Q: A helix tyrosine, contacted by two nanobody loops, marks this site on a Clostridium phosphate acyltransferase.

The target sequence is: MDLMKSLWEKAKSDKKKIVLAEGEEERNIEGCSKILKNELAHMILIGNKEKINETAKKLNVSIDRAEIIDPQTSEKVSTNTKEFYELRKHKGVTMEKAEQIVKDPIYFATMMVKMKDADGLVSG

The starting nanobody, numbered sequentially along its chain, is: QVQLVESGGGSVQAGGSLRLSCAASGNTFSVLTMGWFRQGPGKEREGVASIRRSGGKTYYTDSVKGRFTISQDNAKNTIYLQMNSLKPEDTAMYFCAGLDYPSDDPVGTGDFDYWGRGTQVTVSS

Co-folded model of the target and the binder:
């Protein structure tokens, strides 16, 4: 029996949602395209949508089925900022600093997994 | 949930070098900043150096700039502190610390989320 084929069939039958924290990086866009082509996971790319699409076009790969979330403009920024601030204001964190922190792509992706908006995270 | 284990402390003469290591284990994916703090005899704990997991941006307190270097190996979930040109005033218990968000400023960071037990560094004159 081909163990690799069995693992791929299991992945295809129960696709996990994987977030790529540095979604603008060429390596991550290429990897995303391969995963989507093989139908192994649902993919989320964190970053600027225009930059990500331009890079995918330059690399001649498809990421059409990936979700792209820009932490700079995400609708969650306001709520995440307030929550972060309330948890840390006693440590001297300001609302302005909290906003900068929650917009950080690595932090944003980490929170998605923590809140179960994604099943796993790839960073770096 | 996150455990930090320091190693590499010891006794050296002034002018010598030591390299500290801190291995993180447990639920480490959310630890986005790590750093080193120290507490000398009769002194308050102070930040020494920090490093962001992603991008590797570093911060150093003024008294160690040019002598100490923080670095990381993310595959091993480990940070290091290379301490050169050691002075008796560097004598302290050195603690590894971790934080669940990106930070550049360990001086105001007595509020890190995770702490190791510390490793003693003693610099004799």
């Amino acid at each position: 029996m081909d163990l690799m084929k069995s693992l791929w069939e299991k992945a295809k039958s129960d696709k996990k949602k994987i977030v790529l924290a540095e979604g603008e990086e060429e390596r991550n866009i290429e990897g995303c395209s391969k995963i989507l082509k093989n139908e192994l996971a649902h993919m989320i790319l964190i970053g600027n949508k225009e930059k990500i699409n331009e890079t995918a076009k330059k690399l001649n790969v498809s990421i059409d089925r990936a979700e792209i979330i820009d932490p700079q403009t995400s609708e969650k920024v306001s709520t995440n900022t307030k929550e972060f601030y309330e948890l840390r204001k006693h440590k001297g964190v300001t609302m302005e600093k909290a906003e900068q922190i929650v917009k950080d792509p690595i932090y944003f992706a980490t929170m998605m997994v923590k809140m179960k908006d994604a099943d796993g995270l790839v960073s770096g | 949930q996150v455990q930090l284990v320091e190693s590499g402390g010891g006794s050296v003469q002034a002018g010598g070098s030591l390299r500290l290591s801190c291995a993180a284990s447990g639920n480490t994916f959310s630890v986005l900043t790590m750093g080193w703090f120290r507490q000398g005899p009769g002194k308050e704990r102070e930040g020494v150096a920090s490093i962001r997991r992603s991008g590797g941006k570093t911060y150093y307190t003024d008294s160690v700039k040019g002598r100490f270097t923080i670095s990381q190996d993310n595959a091993k979930n480990t940070i290091y502190l290379q301490m050169n040109s050691l002075k008796p005033e560097d004598t302290a218990m050195y603690f590894c610390a971790g934080l669940d968000y990106p930070s550049d400023d360990p001086v105001g960071t007595g509020d890190f989320d995770y702490w190791g037990r510390g490793t003693q560094v003693t610099v004799s004159s």

How do they meet?

A: That tyrosine, target Y107, lies against binder L32 in CDR1 and Y101 and P102 in CDR3. Binder F29 rests on target T110 and V113, while binder D113 pairs with target K91. Structures and binding changes alike come from a prediction model's assessment of each interface, not from measurement.

Q: What does S54D+D100E do to the nanobody?

A: Predicted binding is improved, making this the current lead. Position 54 in CDR2 stays against target I106. In CDR3, D100 only grazes target R88 and Y107, whereas the longer E100 forms a salt bridge with target K114. Binder D113 gains another with target R88. These charge pairs may explain the gain, though neither swap is isolated.

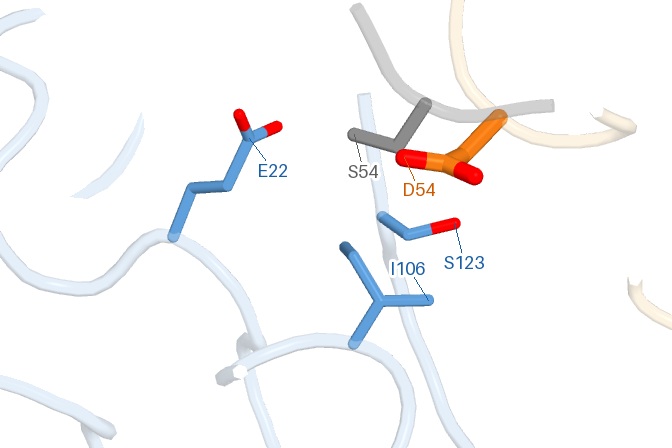
S54D beside target E22, I106 and S123, with the old side chain gray, the new one orange and target residues blue. Only one of the repeated predictions is pictured each time, with dashes for its possible hydrogen bonds; a bond that most other predictions lack is treated as absent in the text.

Q: And D54S+G108V?

A: It scores below the current lead. Either residue at 54 contacts target I106, and position 108 in CDR3 has no lasting target contact before or after, so the contacts leave the drop unexplained.

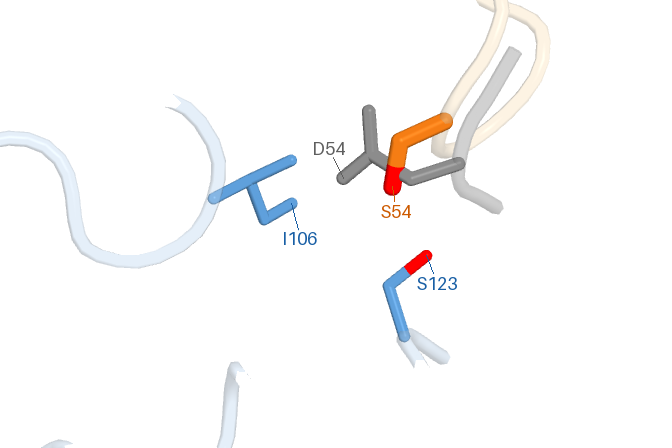
D54S near target I106 and S123.

Q: What about F29Y in CDR1?

A: Predicted binding is essentially unchanged, and F29 stays. Both rings sit on target T110, V113 and L121, so the added hydroxyl apparently offers this largely nonpolar patch little.

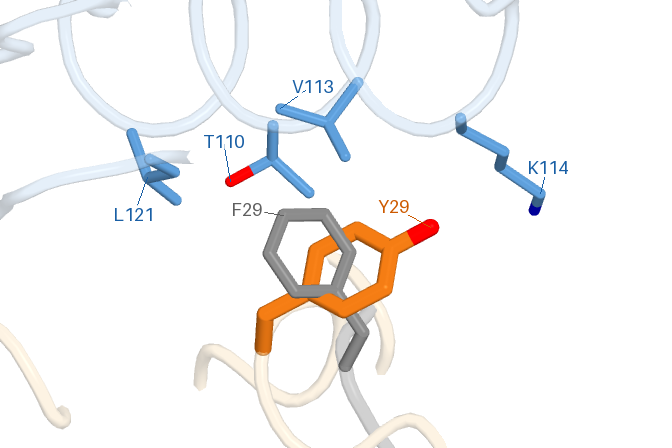
F29Y with target T110, V113, K114 and L121.

Q: How does D111E in CDR3 fare?

A: It scores above the current lead and replaces it. D111 rests against target K91, while E111 only brushes target R88, K91 and V93. Binder P102 gains contact with target I106, so the benefit could be indirect, with the longer side chain letting the loop settle differently.

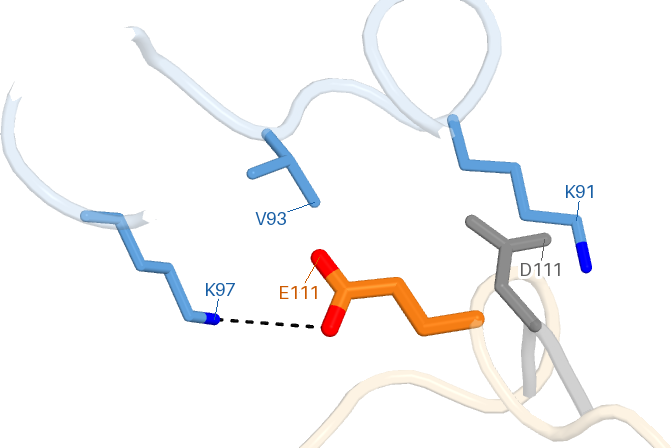
D111E near target K91, V93 and K97.

Q: What happens with G110D+E111Y?

A: Predicted binding is reduced. Position 110 skims target K91 either way, and Y111 keeps only a faint contact with that lysine. Binder P102 loses target I106. Although binder D54 is no longer near the like charges of target E22 and D104, that relief apparently does not compensate.

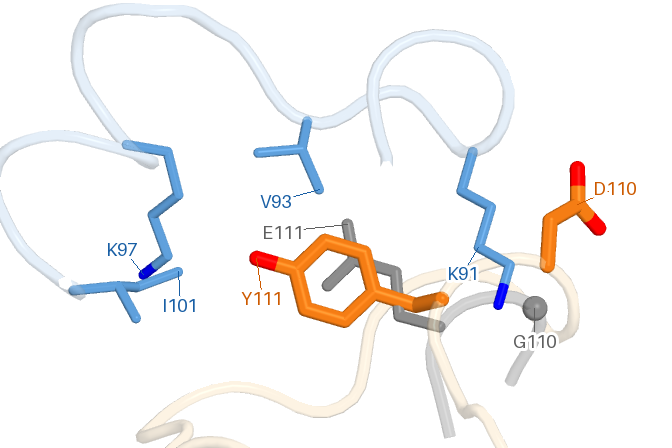
G110D+E111Y with target K91, V93, K97 and I101.

Q: And L32G?

A: This variant scores far below the current lead. Leucine nestles against target I106, Y107 and T110, whereas glycine, lacking a side chain, holds no stable contact. Binder P102 also loses target I106. The swap probably leaves a gap in the central hydrophobic packing.

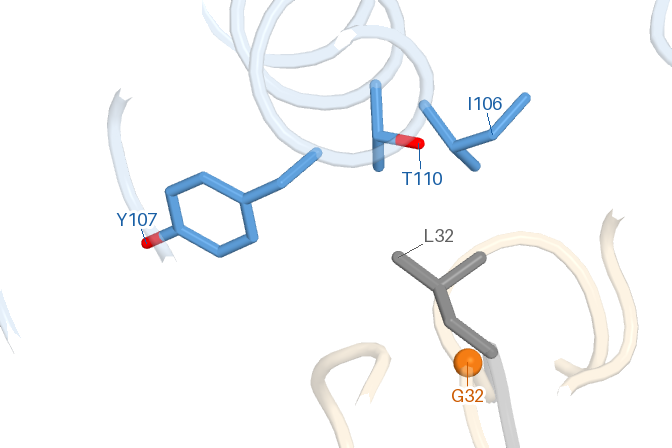
L32G beside target I106, Y107 and T110.

Q: What does Y101W do?

A: Predicted binding is sharply reduced. Y101 fits among target F84, R88, I101 and Y107, but with tryptophan the model cannot place the binder reliably. The larger ring may be too bulky for that space.

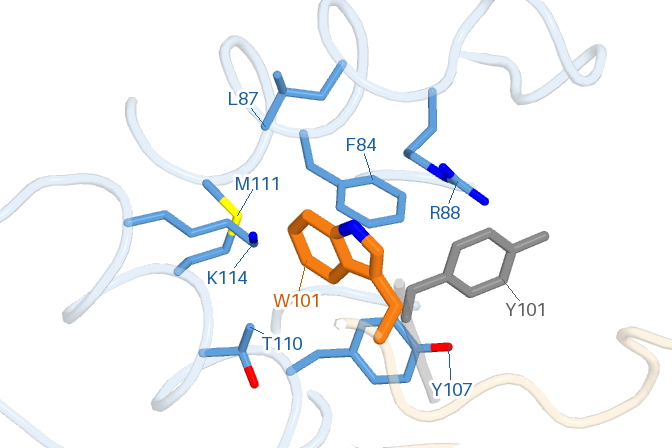
Y101W amid target residues including F84, R88, Y107 and M111.

Q: How about P102V+E111D?

A: It scores below the current lead. Proline contacts target D104, I106 and Y107, while valine retains only D104. D111 forms a salt bridge with target K91, yet aspartate there has already scored below glutamate. Either the reversal or the loss of proline's packing and rigidity could be responsible.

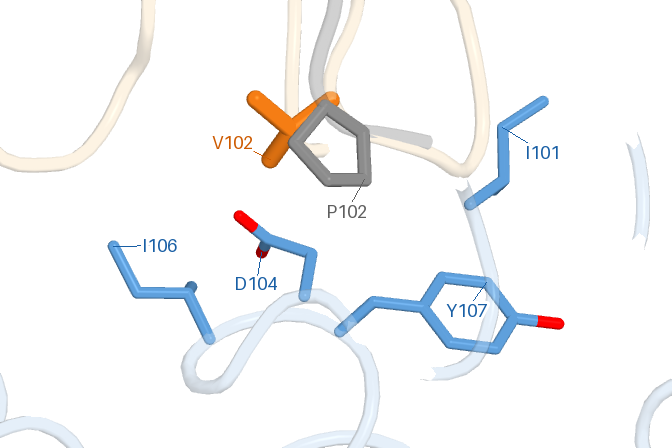
P102V with target I101, D104, I106 and Y107.

Q: And E111W alone?

A: Predicted binding is greatly reduced. Tryptophan settles on target V93, replacing glutamate's light contacts with target R88, K91 and V93, and binder L32 loses target I106. A bulky neutral ring seems poorly suited to these positively charged surroundings.

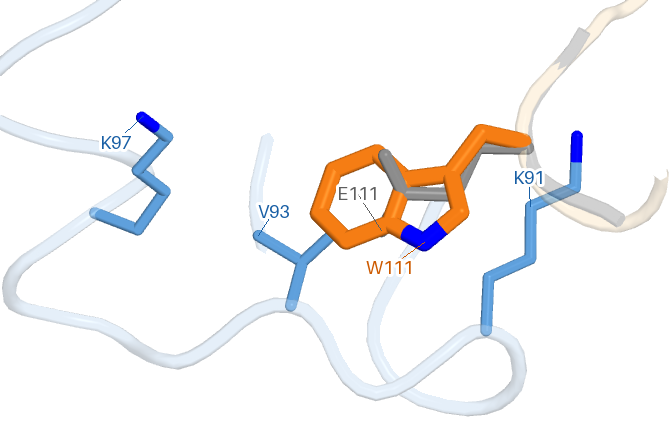
E111W beside target K91, V93 and K97.

Q: What comes of F29G?

A: The variant scores below the current lead. The ring's packing against target T110, V113 and L121 dwindles to a glancing touch on T110, and binder L32 loses target I106. Since tyrosine is tolerated here, covering this patch with a ring appears useful.

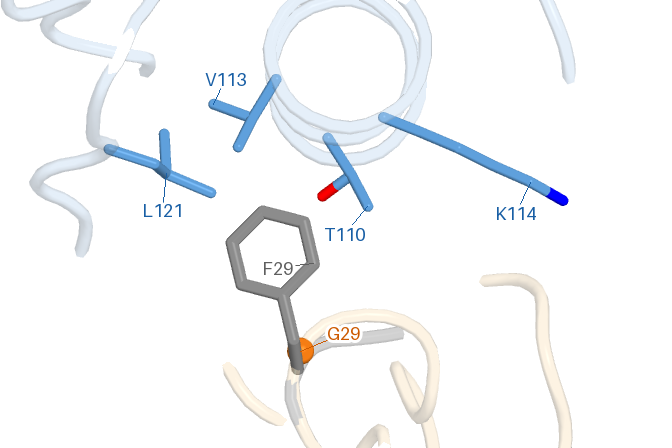
F29G near target T110, V113, K114 and L121.

Q: What about S30R+D113Y?

A: Predicted binding is strongly reduced. In the current lead, S30 in CDR1 grazes target T110 and K114, and D113 forms salt bridges with target R88 and K91. The variant has no dependable modelled arrangement. Tyrosine cannot make those bridges, and arginine might be repelled by target K114, but the effects cannot be separated.

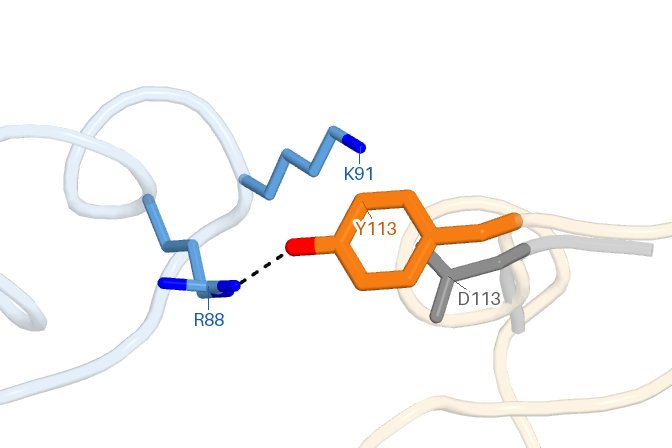
D113Y beside target R88 and K91.

Q: And S30Y+G110Q?

A: Predicted binding is improved, and this becomes the current lead. Y30 lies against target T110 and K114, which serine scarcely reaches. Q110 hydrogen-bonds to the backbone of target K91, a residue glycine only brushes. Both swaps build up marginal contacts, and binder D54 is no longer close to the like charge of target D104. Any of these could contribute.

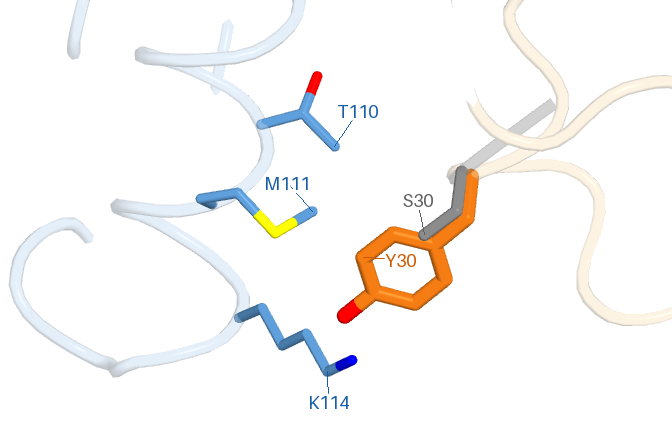
S30Y with target T110, M111 and K114.

Q: How does R52K+P102T compare?

A: It scores far below the current lead. R52 in CDR2 forms a salt bridge with target D104, and P102 rests on target D104 and Y107. The variant's placement is too uncertain to assign contacts. Lysine keeps the charge but shortens the reach, while threonine removes proline's backbone constraint; either might matter.

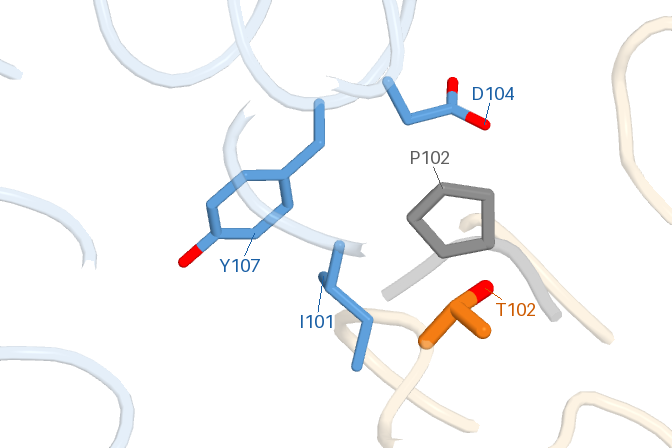
P102T, overlaid on the current lead's pose, with target I101, D104 and Y107.

Q: What about R52K+D113Q?

A: Predicted binding is again much reduced, with no trustworthy placement. The swaps alter the residues bridging to target D104, R88 and K91. Glutamine can hydrogen-bond but lacks aspartate's charge, a plausible cost, although R52K may share the responsibility.

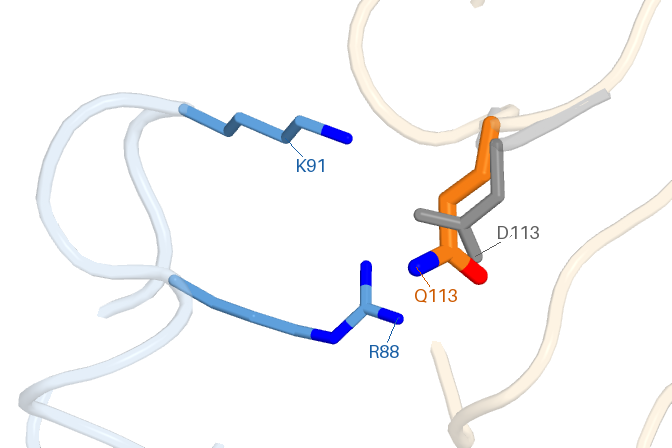
D113Q, overlaid on the current lead's pose, with target R88 and K91.

Q: And D105E in CDR3?

A: It scores about level with the current lead, so D105 stays. Neither acid engages the target consistently, which probably explains why the extra length makes little difference.

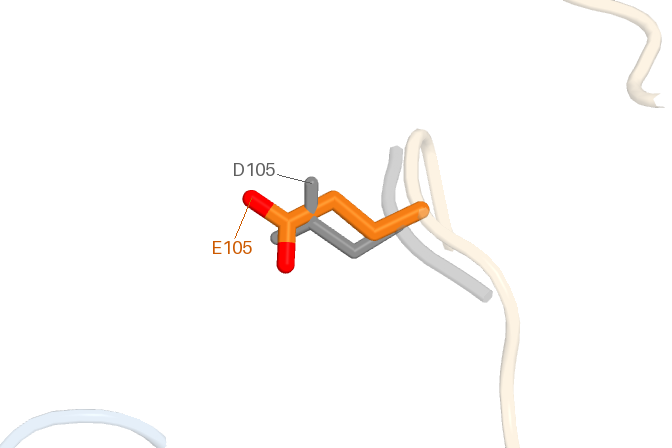
D105E, with no target residue near enough to draw.

Q: What does Y30Q+F112E do?

A: The variant scores far below the current lead. Q30 only skims target T110 and K114, where tyrosine packs, and position 112 in CDR3 hardly reaches target K91 either way. Binder E111 trades a salt bridge with target K97 for a backbone hydrogen bond to target K91, while binder E100 regains a bridge to target K114. Lost packing may outweigh those gains, or F112 may support the loop itself.

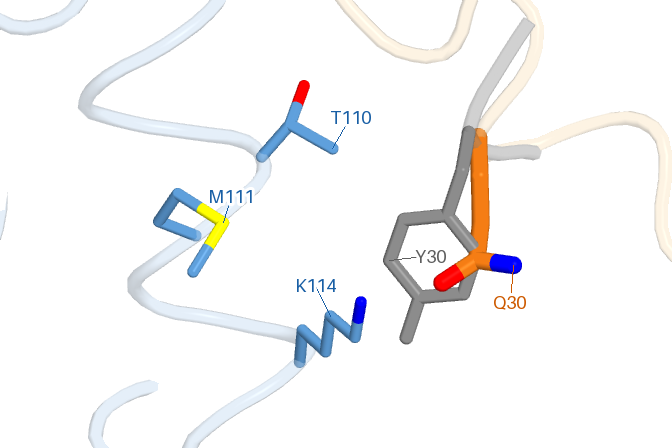
Y30Q near target T110, M111 and K114.

Q: And L99Y+D113Y?

A: Predicted binding is steeply reduced, and the binder's position becomes uncertain. In the current lead, L99 in CDR3 just brushes target R88, while D113 bridges to target R88 and K91. Losing that acid is a likely cause, though added bulk at 99 could also interfere.

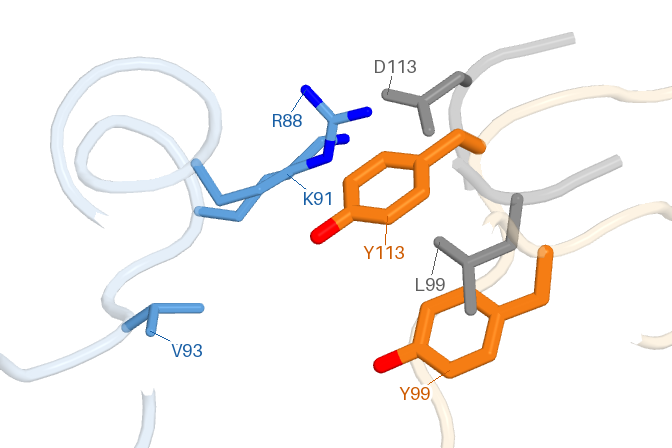
L99Y+D113Y with target R88, K91 and V93.

Q: Which design is best overall?

A: The one carrying S30Y+S54D+D100E+G110Q+D111E. It scores far above the start, with moderate confidence in its predicted interface.

Its sequence is: QVQLVESGGGSVQAGGSLRLSCAASGNTFYVLTMGWFRQGPGKEREGVASIRRDGGKTYYTDSVKGRFTISQDNAKNTIYLQMNSLKPEDTAMYFCAGLEYPSDDPVGTQEFDYWGRGTQVTVSS

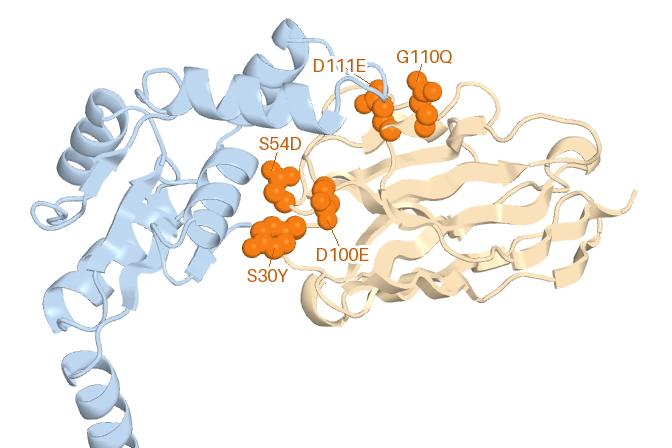
The final complex, with the target pale blue, the binder pale orange and side chains differing from the start as orange spheres.

Q: What does this target want from a binder?

A: The predictions favor close hydrophobic packing bordered by complementary charges. Around target Y107, that means leucine at binder position 32, tyrosine at 101 and probably proline at 102. An aromatic ring at 29 covers target T110, V113 and L121.

For the target's basic patch, they favor acids, with binder E111 pairing with target K97 and binder D113 with target R88 and K91. Binder R52 complements target D104, while binder Y30 adds packing and Q110 a hydrogen bond. Support for positions 30, 52, 102, 110 and 113 comes from paired swaps, as it does for D54, which remains near the like charge of target E22, and E100, whose salt bridge is absent from the final interface.

The predictions argue against glycine at 29 or 32, tryptophan at 101 or 111 and, less certainly, removing the negative charge at 113.